Reworking a nanobody against TusB, one round at a time

The target is TusB, a subunit of the sulfurtransferase complex, from Ferrimonas; the chain used here may be only one domain of it.

Target sequence: MSSLASLPTLHTLSQICANPDALMQQLRYRNNGDPVLLLQDAVLMAQQPRFSDSLNQLQLYILNDDLVARGVTIAPNVNATIIDYSQFVQLTLNTQQQVAW

Starting nanobody (VHH), the first parent: QVQLVESGGGLVQAGGSLRLACIASGRSISTLSMAWFRQAPGKEREFVAAITADGLLTYYGESVKGRFTISRDNAKNTVYLQMNRLKPEDTAVYFCAALERVLTYDITEEDVDFWGQGTQVTVSS

Predicted starting complex, target first:
């Protein structure tokens, strides 16, 4: 099995989803190994416990600038990598394409 | 429950290179972010480098950026630190570290869930 065949796709979300099922429906086209990045208002989902289990199914990244701008504290049980803009650039360089939802 | 064992440390002349390895057992590292820290005599343990579980991001301390490269080989359950252009100030005990969660973009020792025993690196001038 060629696990090294191609780079994954970066999926970005910039808006809050209505509920966890809607979140997973929004991301239904992601393949195994695809990272997900929360931007803008989407970062608000990370502070809400009702999203924690769904977010923890993802390879999750969150932009620090958007957390700071909104005064968001990540819920304690959320697994995520918080990144700055330079790391966002690194993430785009290590993915085949970037798709916004 | 992962055990981390470092190897590859030793004595090297300034300007030289060393490659450290960290072999994990008990658990696959495929779900763990991995890091290297170091502690010089009389100093606090400081962050050296990290790589995310998915391998998509690497992080470096400012004093080692451009000289050190972290990598992982999940098939061998191993993390490496390639150290080039070594300086006497790089002398320290180097520790392998594993993190289950990475919630900040500035990684500190408080973020670490599992530590290795450490390997000594000594750089002579």

Residue numbers simply count along each chain as shown, so they are not a standard antibody scheme. The structures and the effects on binding described here are all computed, and nothing has been measured at the bench.

Round 1 is the mutation Thr52 to Tyr, in CDR2 of the binder. In the parent, Thr52 sits close to the target's Tyr61, Thr81 and Ile82 without making a firm contact with any of them. For this binder, Thr52 to Tyr is predicted to hinder binding, and by a large margin, so the parent stays as it is. The model can't place the tyrosine reliably against the target, so there are no new contacts to read. The likely problem is size: a bulky aromatic ring replaces a small side chain at a spot that is already close to the target.

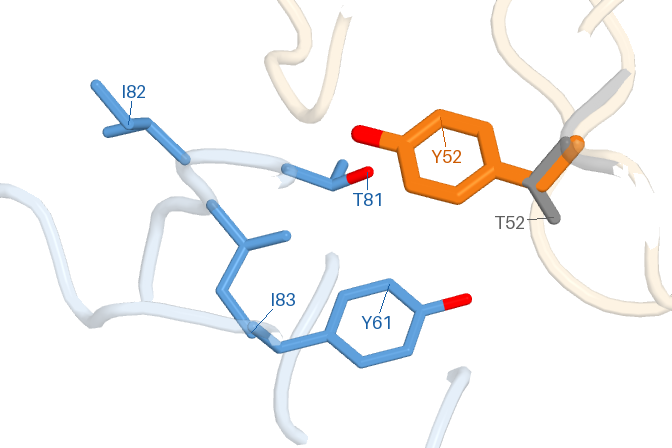
Thr52 to Tyr, with the variant laid onto the parent's pose, near target residues Tyr61, Thr81, Ile82 and Ile83; the old side chain is gray, the new one orange and the target's residues blue. Dashes in these pictures mark polar contacts in a single prediction; the text goes by what most predictions agree on, which may be fewer bonds.

Round 2 combines two mutations, Leu57 to Val in CDR2 and Leu103 to Met in CDR3. Leu57 packs against the target's Tyr61, Gln87, Gln90 and Leu91, while Leu103 only skims Val78, Ala80 and Ile82. Leu57 to Val plus Leu103 to Met on the target: a probable improvement, a clear one by prediction, and the double mutant becomes the new parent. Val57 keeps Tyr61, Gln87 and Leu91 but gives up Gln90, and Met103 now packs against Ile74. Two binder side chains that weren't mutated also pick up hydrogen bonds to the target's backbone, Tyr59 to Ile82 and Arg101 to Val78. Those extra contacts may account for the gain, but the two mutations came together, so neither can be credited alone.

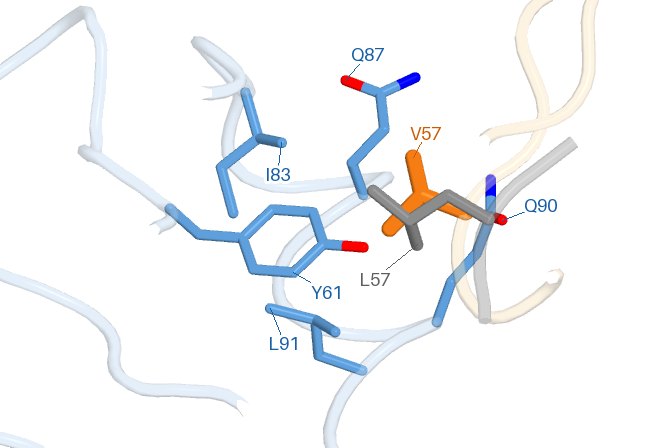
Leu57 to Val, with target residues Tyr61, Ile83, Gln87, Gln90 and Leu91.

Round 3 is Tyr105 to Leu in CDR3. The parent's tyrosine hydrogen-bonds to the target's Asn64 and packs against Asn64 and Ile82. Tyr105 to Leu, probably a better binder: the prediction is plainly in its favor, and Leu105 is carried forward. The hydrogen bond to Asn64 is gone, but the leucine packs against Asn64, Ile82, Ile83 and Asp84, a wider set than before. Nearby, Val102 now pairs backbone to backbone with Ile82 and Met103 packs on Ala80, while Arg101 loses its bond to the backbone of Val78. My reading is that a compact greasy side chain suits the two isoleucines better than a large ring with a polar tip.

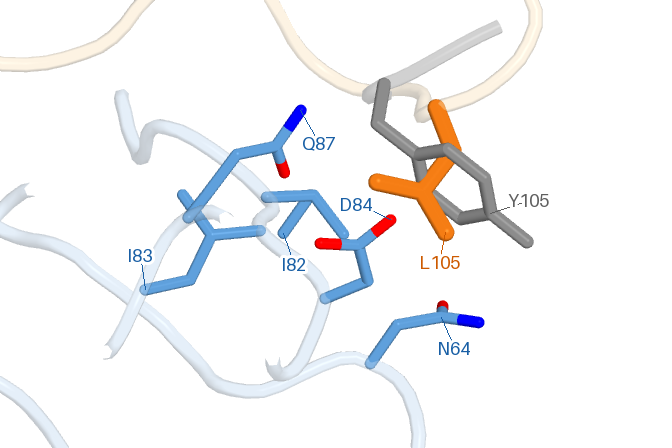
Tyr105 to Leu, with target residues Asn64, Ile82, Ile83, Asp84 and Gln87.

Round 4 pairs Leu56 to Ile in CDR2 with Glu100 to Asp in CDR3. Leu56 packs against the target's Pro8, Pro35 and Leu91, and its backbone hydrogen-bonds to Asn94. Glu100 is merely near Asn79. It would seem that this pair leaves the predicted affinity for the target lower, so the parent is kept. Ile56 still packs on Pro35 and Leu91 and keeps the backbone bond to Asn94, but it no longer reaches Pro8. Asp100 has no lasting contact with the target. Other losses are Thr58's backbone bond to Gln87, Arg101's packing on Asn79 and Val102's pairing with Ile82, though Met103 now pairs with Ile82 instead. Isoleucine is the same size as leucine but branched differently, which may be why Pro8 is lost; how much of the drop belongs to each mutation is unknown.

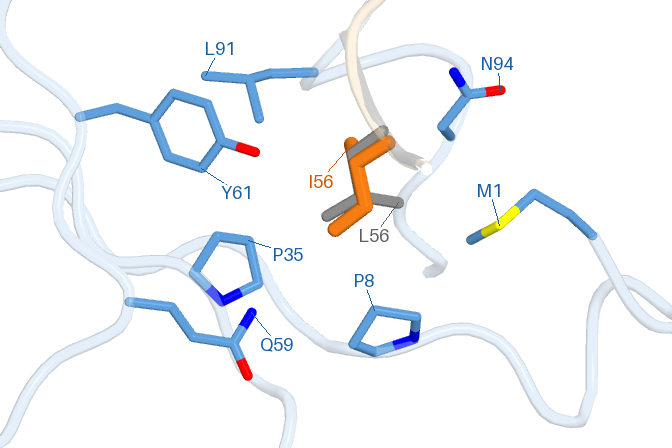
Leu56 to Ile, with target residues Met1, Pro8, Pro35, Gln59, Tyr61, Leu91 and Asn94.

Round 5 is Asp54 to Arg in CDR2. Asp54 hydrogen-bonds to two target side chains, Gln59 and Tyr61. For this binder, Asp54 to Arg is expected to hinder binding, and the parent is unchanged. Arg54 makes only passing contact with Gly33 and Gln59. Thr52 also loses a hydrogen bond to Tyr61, Leu56 loses Pro8 and Arg101 loses Asn79. Val102 and Met103 gain some contacts in CDR3, evidently not enough to compensate. The probable reason is that a long, positively charged side chain can't stand in for a short, negatively charged one here.

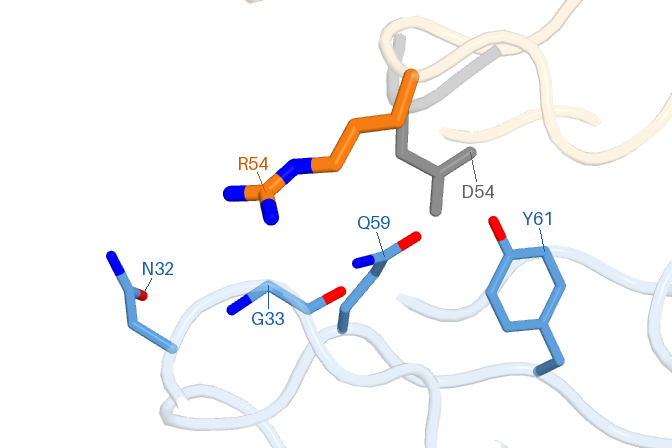
Asp54 to Arg, with target residues Asn32, Gly33, Gln59 and Tyr61.

Round 6 stays at the same position with Asp54 to Asn. The parent's contacts are those just described, the hydrogen bonds to Gln59 and Tyr61. Asp54 to Asn on the target: a probable impairment, so aspartate remains in the parent. Curiously, Asn54 still hydrogen-bonds to both Gln59 and Tyr61. What disappears is Thr52's hydrogen bond to Tyr61 and Met103's packing on Ile74. Asparagine is nearly the same size as aspartate but carries no charge, so the negative charge itself may matter; the contacts only partly explain the result.

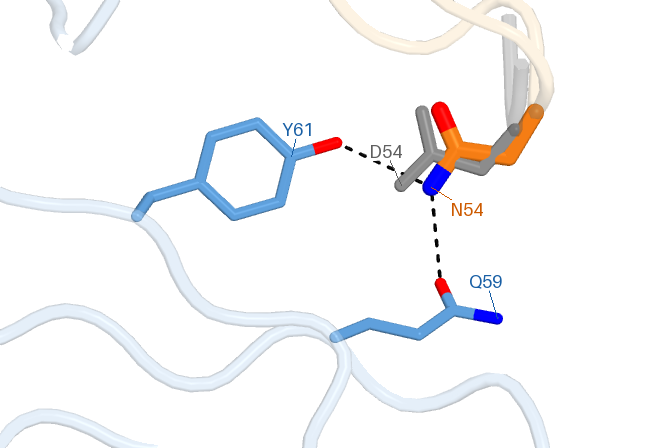
Asp54 to Asn, with target residues Gln59 and Tyr61.

Round 7 is Leu56 to Gly. In the parent, Leu56 packs on the target's Pro8, Pro35 and Leu91, with its backbone bonded to Asn94. Leu56 to Gly, probably a worse binder, and the predicted drop is large, so the leucine stays. Gly56 holds on to the backbone bond to Asn94 and nothing else, and Arg101 stops packing on Asn79. Glycine has no side chain to put against the prolines and Leu91, which is the likely cause, and the surviving backbone bond doesn't make up for it.

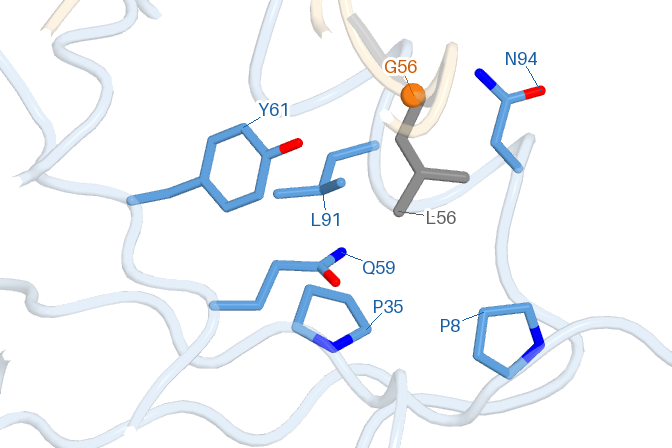
Leu56 to Gly, with target residues Pro8, Pro35, Gln59, Tyr61, Leu91 and Asn94.

Round 8 is Val102 to Ala in CDR3. Val102 pairs backbone to backbone with the target's Ile82. It would seem that Val102 to Ala leaves affinity for the target higher, a plain gain by prediction, and Ala102 enters the parent. Its backbone now hydrogen-bonds to Asn79, and the residue packs on Asn79, Ala80 and Thr81. The backbone pairing with Ile82 passes to Met103, and Thr104 packs on Ile82 too. In exchange, Arg101 loses Asn79, and Met103 loses Ile74 and Ala80. A smaller side chain probably lets this stretch of CDR3 settle differently against the target, with more contact overall around Asn79 to Ile82.

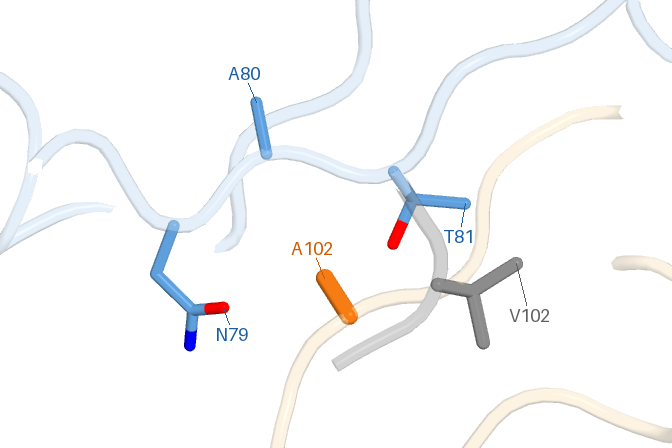
Val102 to Ala, with target residues Asn79, Ala80 and Thr81.

Round 9 is Thr58 to Lys in CDR2. Thr58 hydrogen-bonds through its backbone to the target's Gln87 and Gln90, and through its side chain to Gln90 as well. For this binder, Thr58 to Lys is predicted to be binding-neutral, so the parent isn't replaced. Lys58 keeps both backbone bonds and drops only the side-chain one. That suggests the backbone does most of the work at this position, and that a long, charged side chain is tolerated.

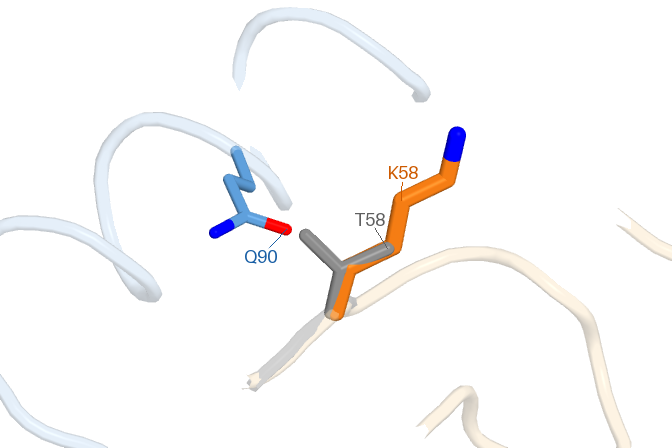
Thr58 to Lys, with target residue Gln90.

Round 10 is Leu105 to Gly. This is the leucine brought in at round 3, packing on the target's Asn64, Ile82, Ile83 and Asp84. Leu105 to Gly on the target: a probable impairment, and the parent keeps its leucine. Gly105 has no steady contact with the target. The simplest explanation is the missing side chain, which leaves that greasy patch uncovered.

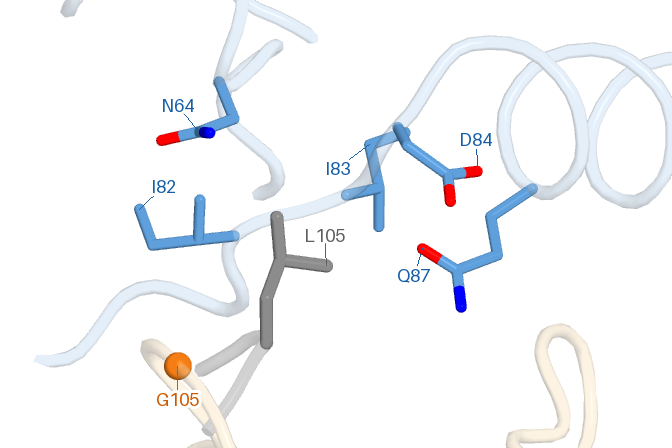
Leu105 to Gly, with target residues Asn64, Ile82, Ile83, Asp84 and Gln87.

Round 11 returns to position 54 with Asp54 to Thr. Asp54 is still hydrogen-bonded to the target's Gln59 and Tyr61. Asp54 to Thr, probably a worse binder, so the parent stands. Thr54 sits near the same two residues but bonds to neither. Thr52 loses its hydrogen bond to Tyr61, and Leu56 loses its packing on Pro8 and Asn94. Threonine is polar but uncharged, and its hydroxyl seems a poor substitute for the carboxylate.

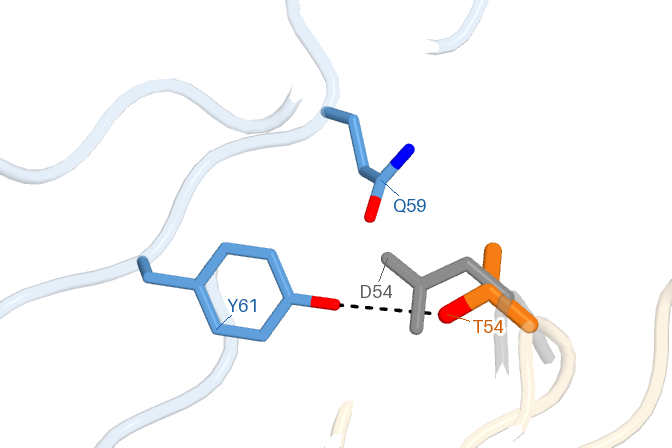
Asp54 to Thr, with target residues Gln59 and Tyr61.

Round 12 makes two CDR2 mutations at once, Asp54 to Lys and Val57 to Ile. Asp54 has its usual bonds to Gln59 and Tyr61, and Val57 packs on the target's Tyr61, Ile83, Gln87 and Leu91. It would seem that the pair leaves the predicted affinity much lower, and the parent is retained. Lys54 only comes near Gln59, whereas Ile57 packs on the same four residues as the valine did. Thr52's bond to Tyr61 is lost again, as is Leu56's packing on Pro8 and Asn94. The contacts point towards the reversed charge at position 54 as the main trouble, but without Val57 to Ile on its own that remains a suspicion.

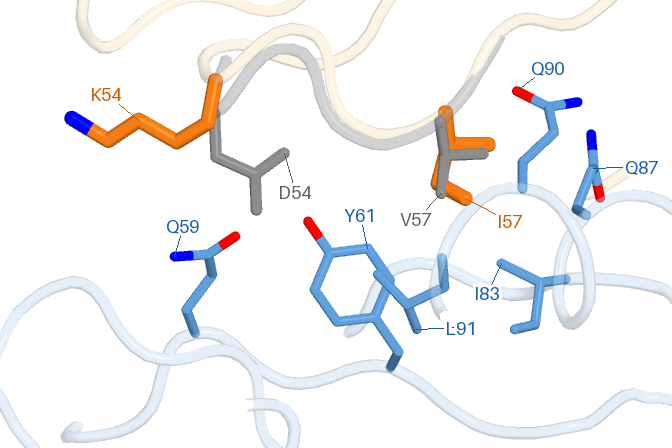
Val57 to Ile and Asp54 to Lys, with target residues Gln59, Tyr61, Ile83, Gln87, Gln90 and Leu91.

Round 13 is Leu105 to Arg. The parent's leucine covers Asn64, Ile82, Ile83 and Asp84 on the target. For this binder, Leu105 to Arg is expected to hinder binding, so Leu105 stays. Arg105 packs on Asn64 and Ile82 but no longer on Ile83 or Asp84, while Tyr59 gains some packing on Thr81. A charged side chain is probably a poor match for the isoleucines, and having the acidic Asp84 nearby doesn't rescue it.

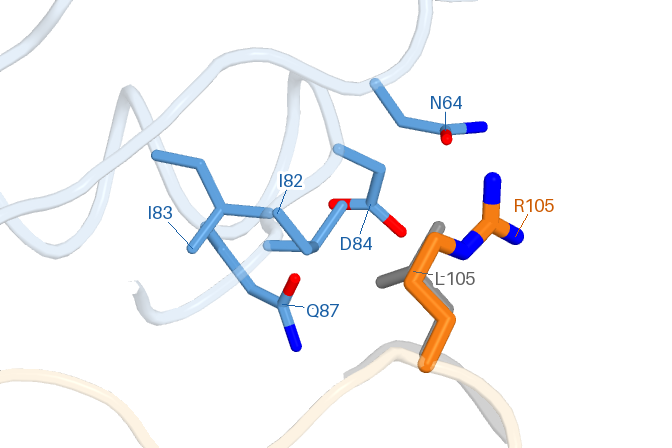
Leu105 to Arg, with target residues Asn64, Ile82, Ile83, Asp84 and Gln87.

Round 14 repeats Leu56 to Gly, this time on the parent that carries Ala102. Here Leu56 packs on Pro8, Pro35, Leu91 and Asn94 of the target, plus the backbone bond to Asn94. Leu56 to Gly on the target: a probable impairment, and again a large one, so the parent doesn't change. Gly56 retains only the backbone bond. Thr52 loses its bond to Tyr61, and Leu105 loses Asp84. The inference from round 7 still fits: without a side chain, the packing goes.

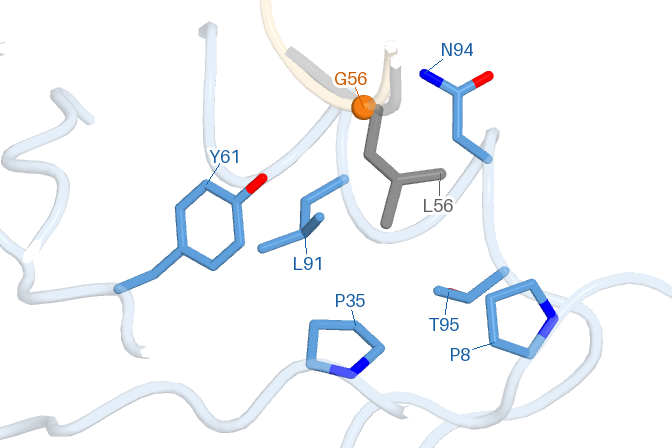
Leu56 to Gly, with target residues Pro8, Pro35, Tyr61, Leu91, Asn94 and Thr95.

Round 15 changes two CDR3 residues, Arg101 to Leu and Met103 to Tyr. Arg101 lies loosely along the target's Pro76, Asn77, Val78 and Asn79, and Met103 pairs backbone to backbone with Ile82. Arg101 to Leu with Met103 to Tyr, probably a much worse binder, so both original residues remain. Leu101 is only near Asn79, and Tyr103 hovers by Ala80, Thr81 and Ile82 without the backbone pairing. Thr52's bond to Tyr61, Leu56's packing on Pro8 and Ala102's packing on Thr81 go as well. The bulk of the tyrosine may be what disturbs the pairing, though the blame can't be divided between the two mutations.

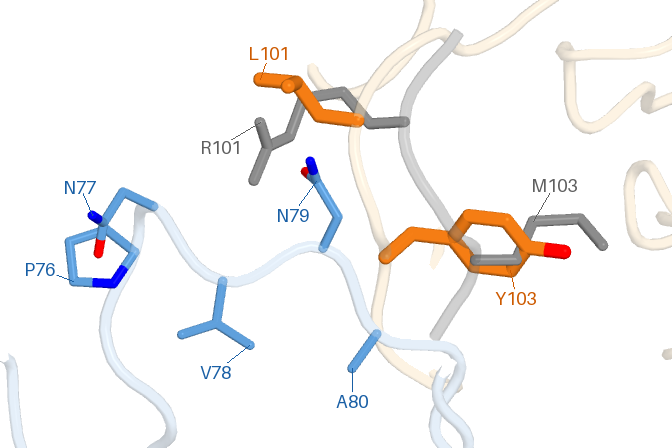
Met103 to Tyr and Arg101 to Leu, with target residues Pro76, Asn77, Val78, Asn79 and Ala80.

Round 16 combines Thr58 to Pro with Arg101 to Asp. Thr58 has its backbone bonds to the target's Gln87 and Gln90 and its side-chain bond to Gln90, and Arg101 has the same loose contacts as in round 15. It would seem that this pair leaves affinity for the target far lower, by prediction, and the parent is kept. Neither new residue can be placed reliably, so the contacts don't explain the drop. Proline's rigid backbone is a plausible culprit at a position that relies on backbone bonds, but the charge reversal at 101 could contribute too.

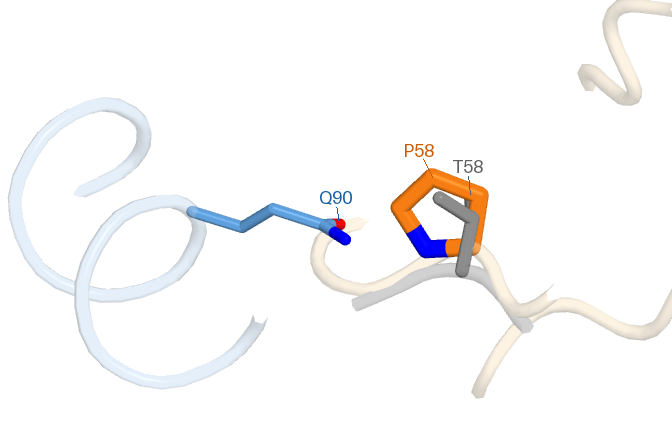
Thr58 to Pro, with the variant laid onto the parent's pose, near target residue Gln90.

That leaves the parent from round 8 as the best design overall. It differs from the start by Leu57 to Val, Val102 to Ala, Leu103 to Met and Tyr105 to Leu, and it is predicted to bind far better than the starting nanobody, with a confidently modelled interface.

Final design: QVQLVESGGGLVQAGGSLRLACIASGRSISTLSMAWFRQAPGKEREFVAAITADGLVTYYGESVKGRFTISRDNAKNTVYLQMNRLKPEDTAVYFCAALERAMTLDITEEDVDFWGQGTQVTVSS

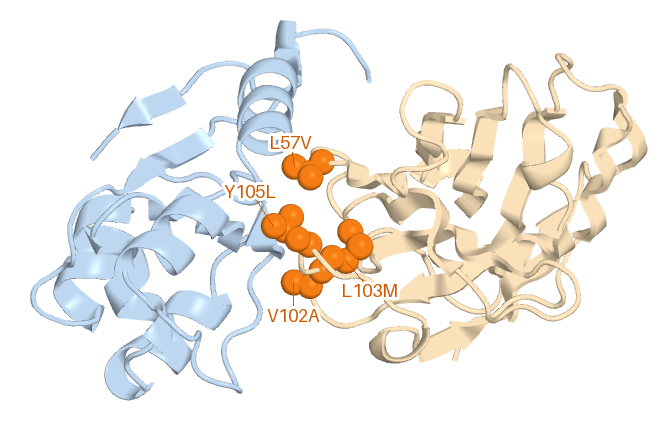
The whole final complex, with the target in pale blue, the binder in pale orange and the side chains that differ from the start as orange spheres.

So what does this target want from a binder? In CDR2, the predictions favor aspartate at 54, facing Gln59 and Tyr61. Asparagine, threonine and arginine each come out worse alone, and lysine does badly alongside a second mutation, so avoid losing the negative charge there, and don't assume that keeping the hydrogen bonds is enough. Position 56 needs a greasy side chain for Pro8, Pro35 and Leu91; leucine is the best seen, glycine is strongly disfavored, and isoleucine is doubtful because it was only tried with another change. Valine at 57 works in the best design, but its own contribution was never isolated. Position 58 seems to matter mostly for its backbone bonds to Gln87 and Gln90: lysine is tolerated, and proline looks risky. Keep 52 small, since tyrosine there is predicted to be very harmful.

In CDR3, the predictions favor leucine at 105, against Ile82 and Ile83, over tyrosine, arginine or glycine. Alanine beats valine at 102, beside Asn79, Ala80 and Thr81. Position 103 contributes backbone pairing with Ile82; methionine is compatible with that, while tyrosine is suspect. Arg101 is best left alone for now, because both of its replacements came with a second mutation and neither result can be pinned on it.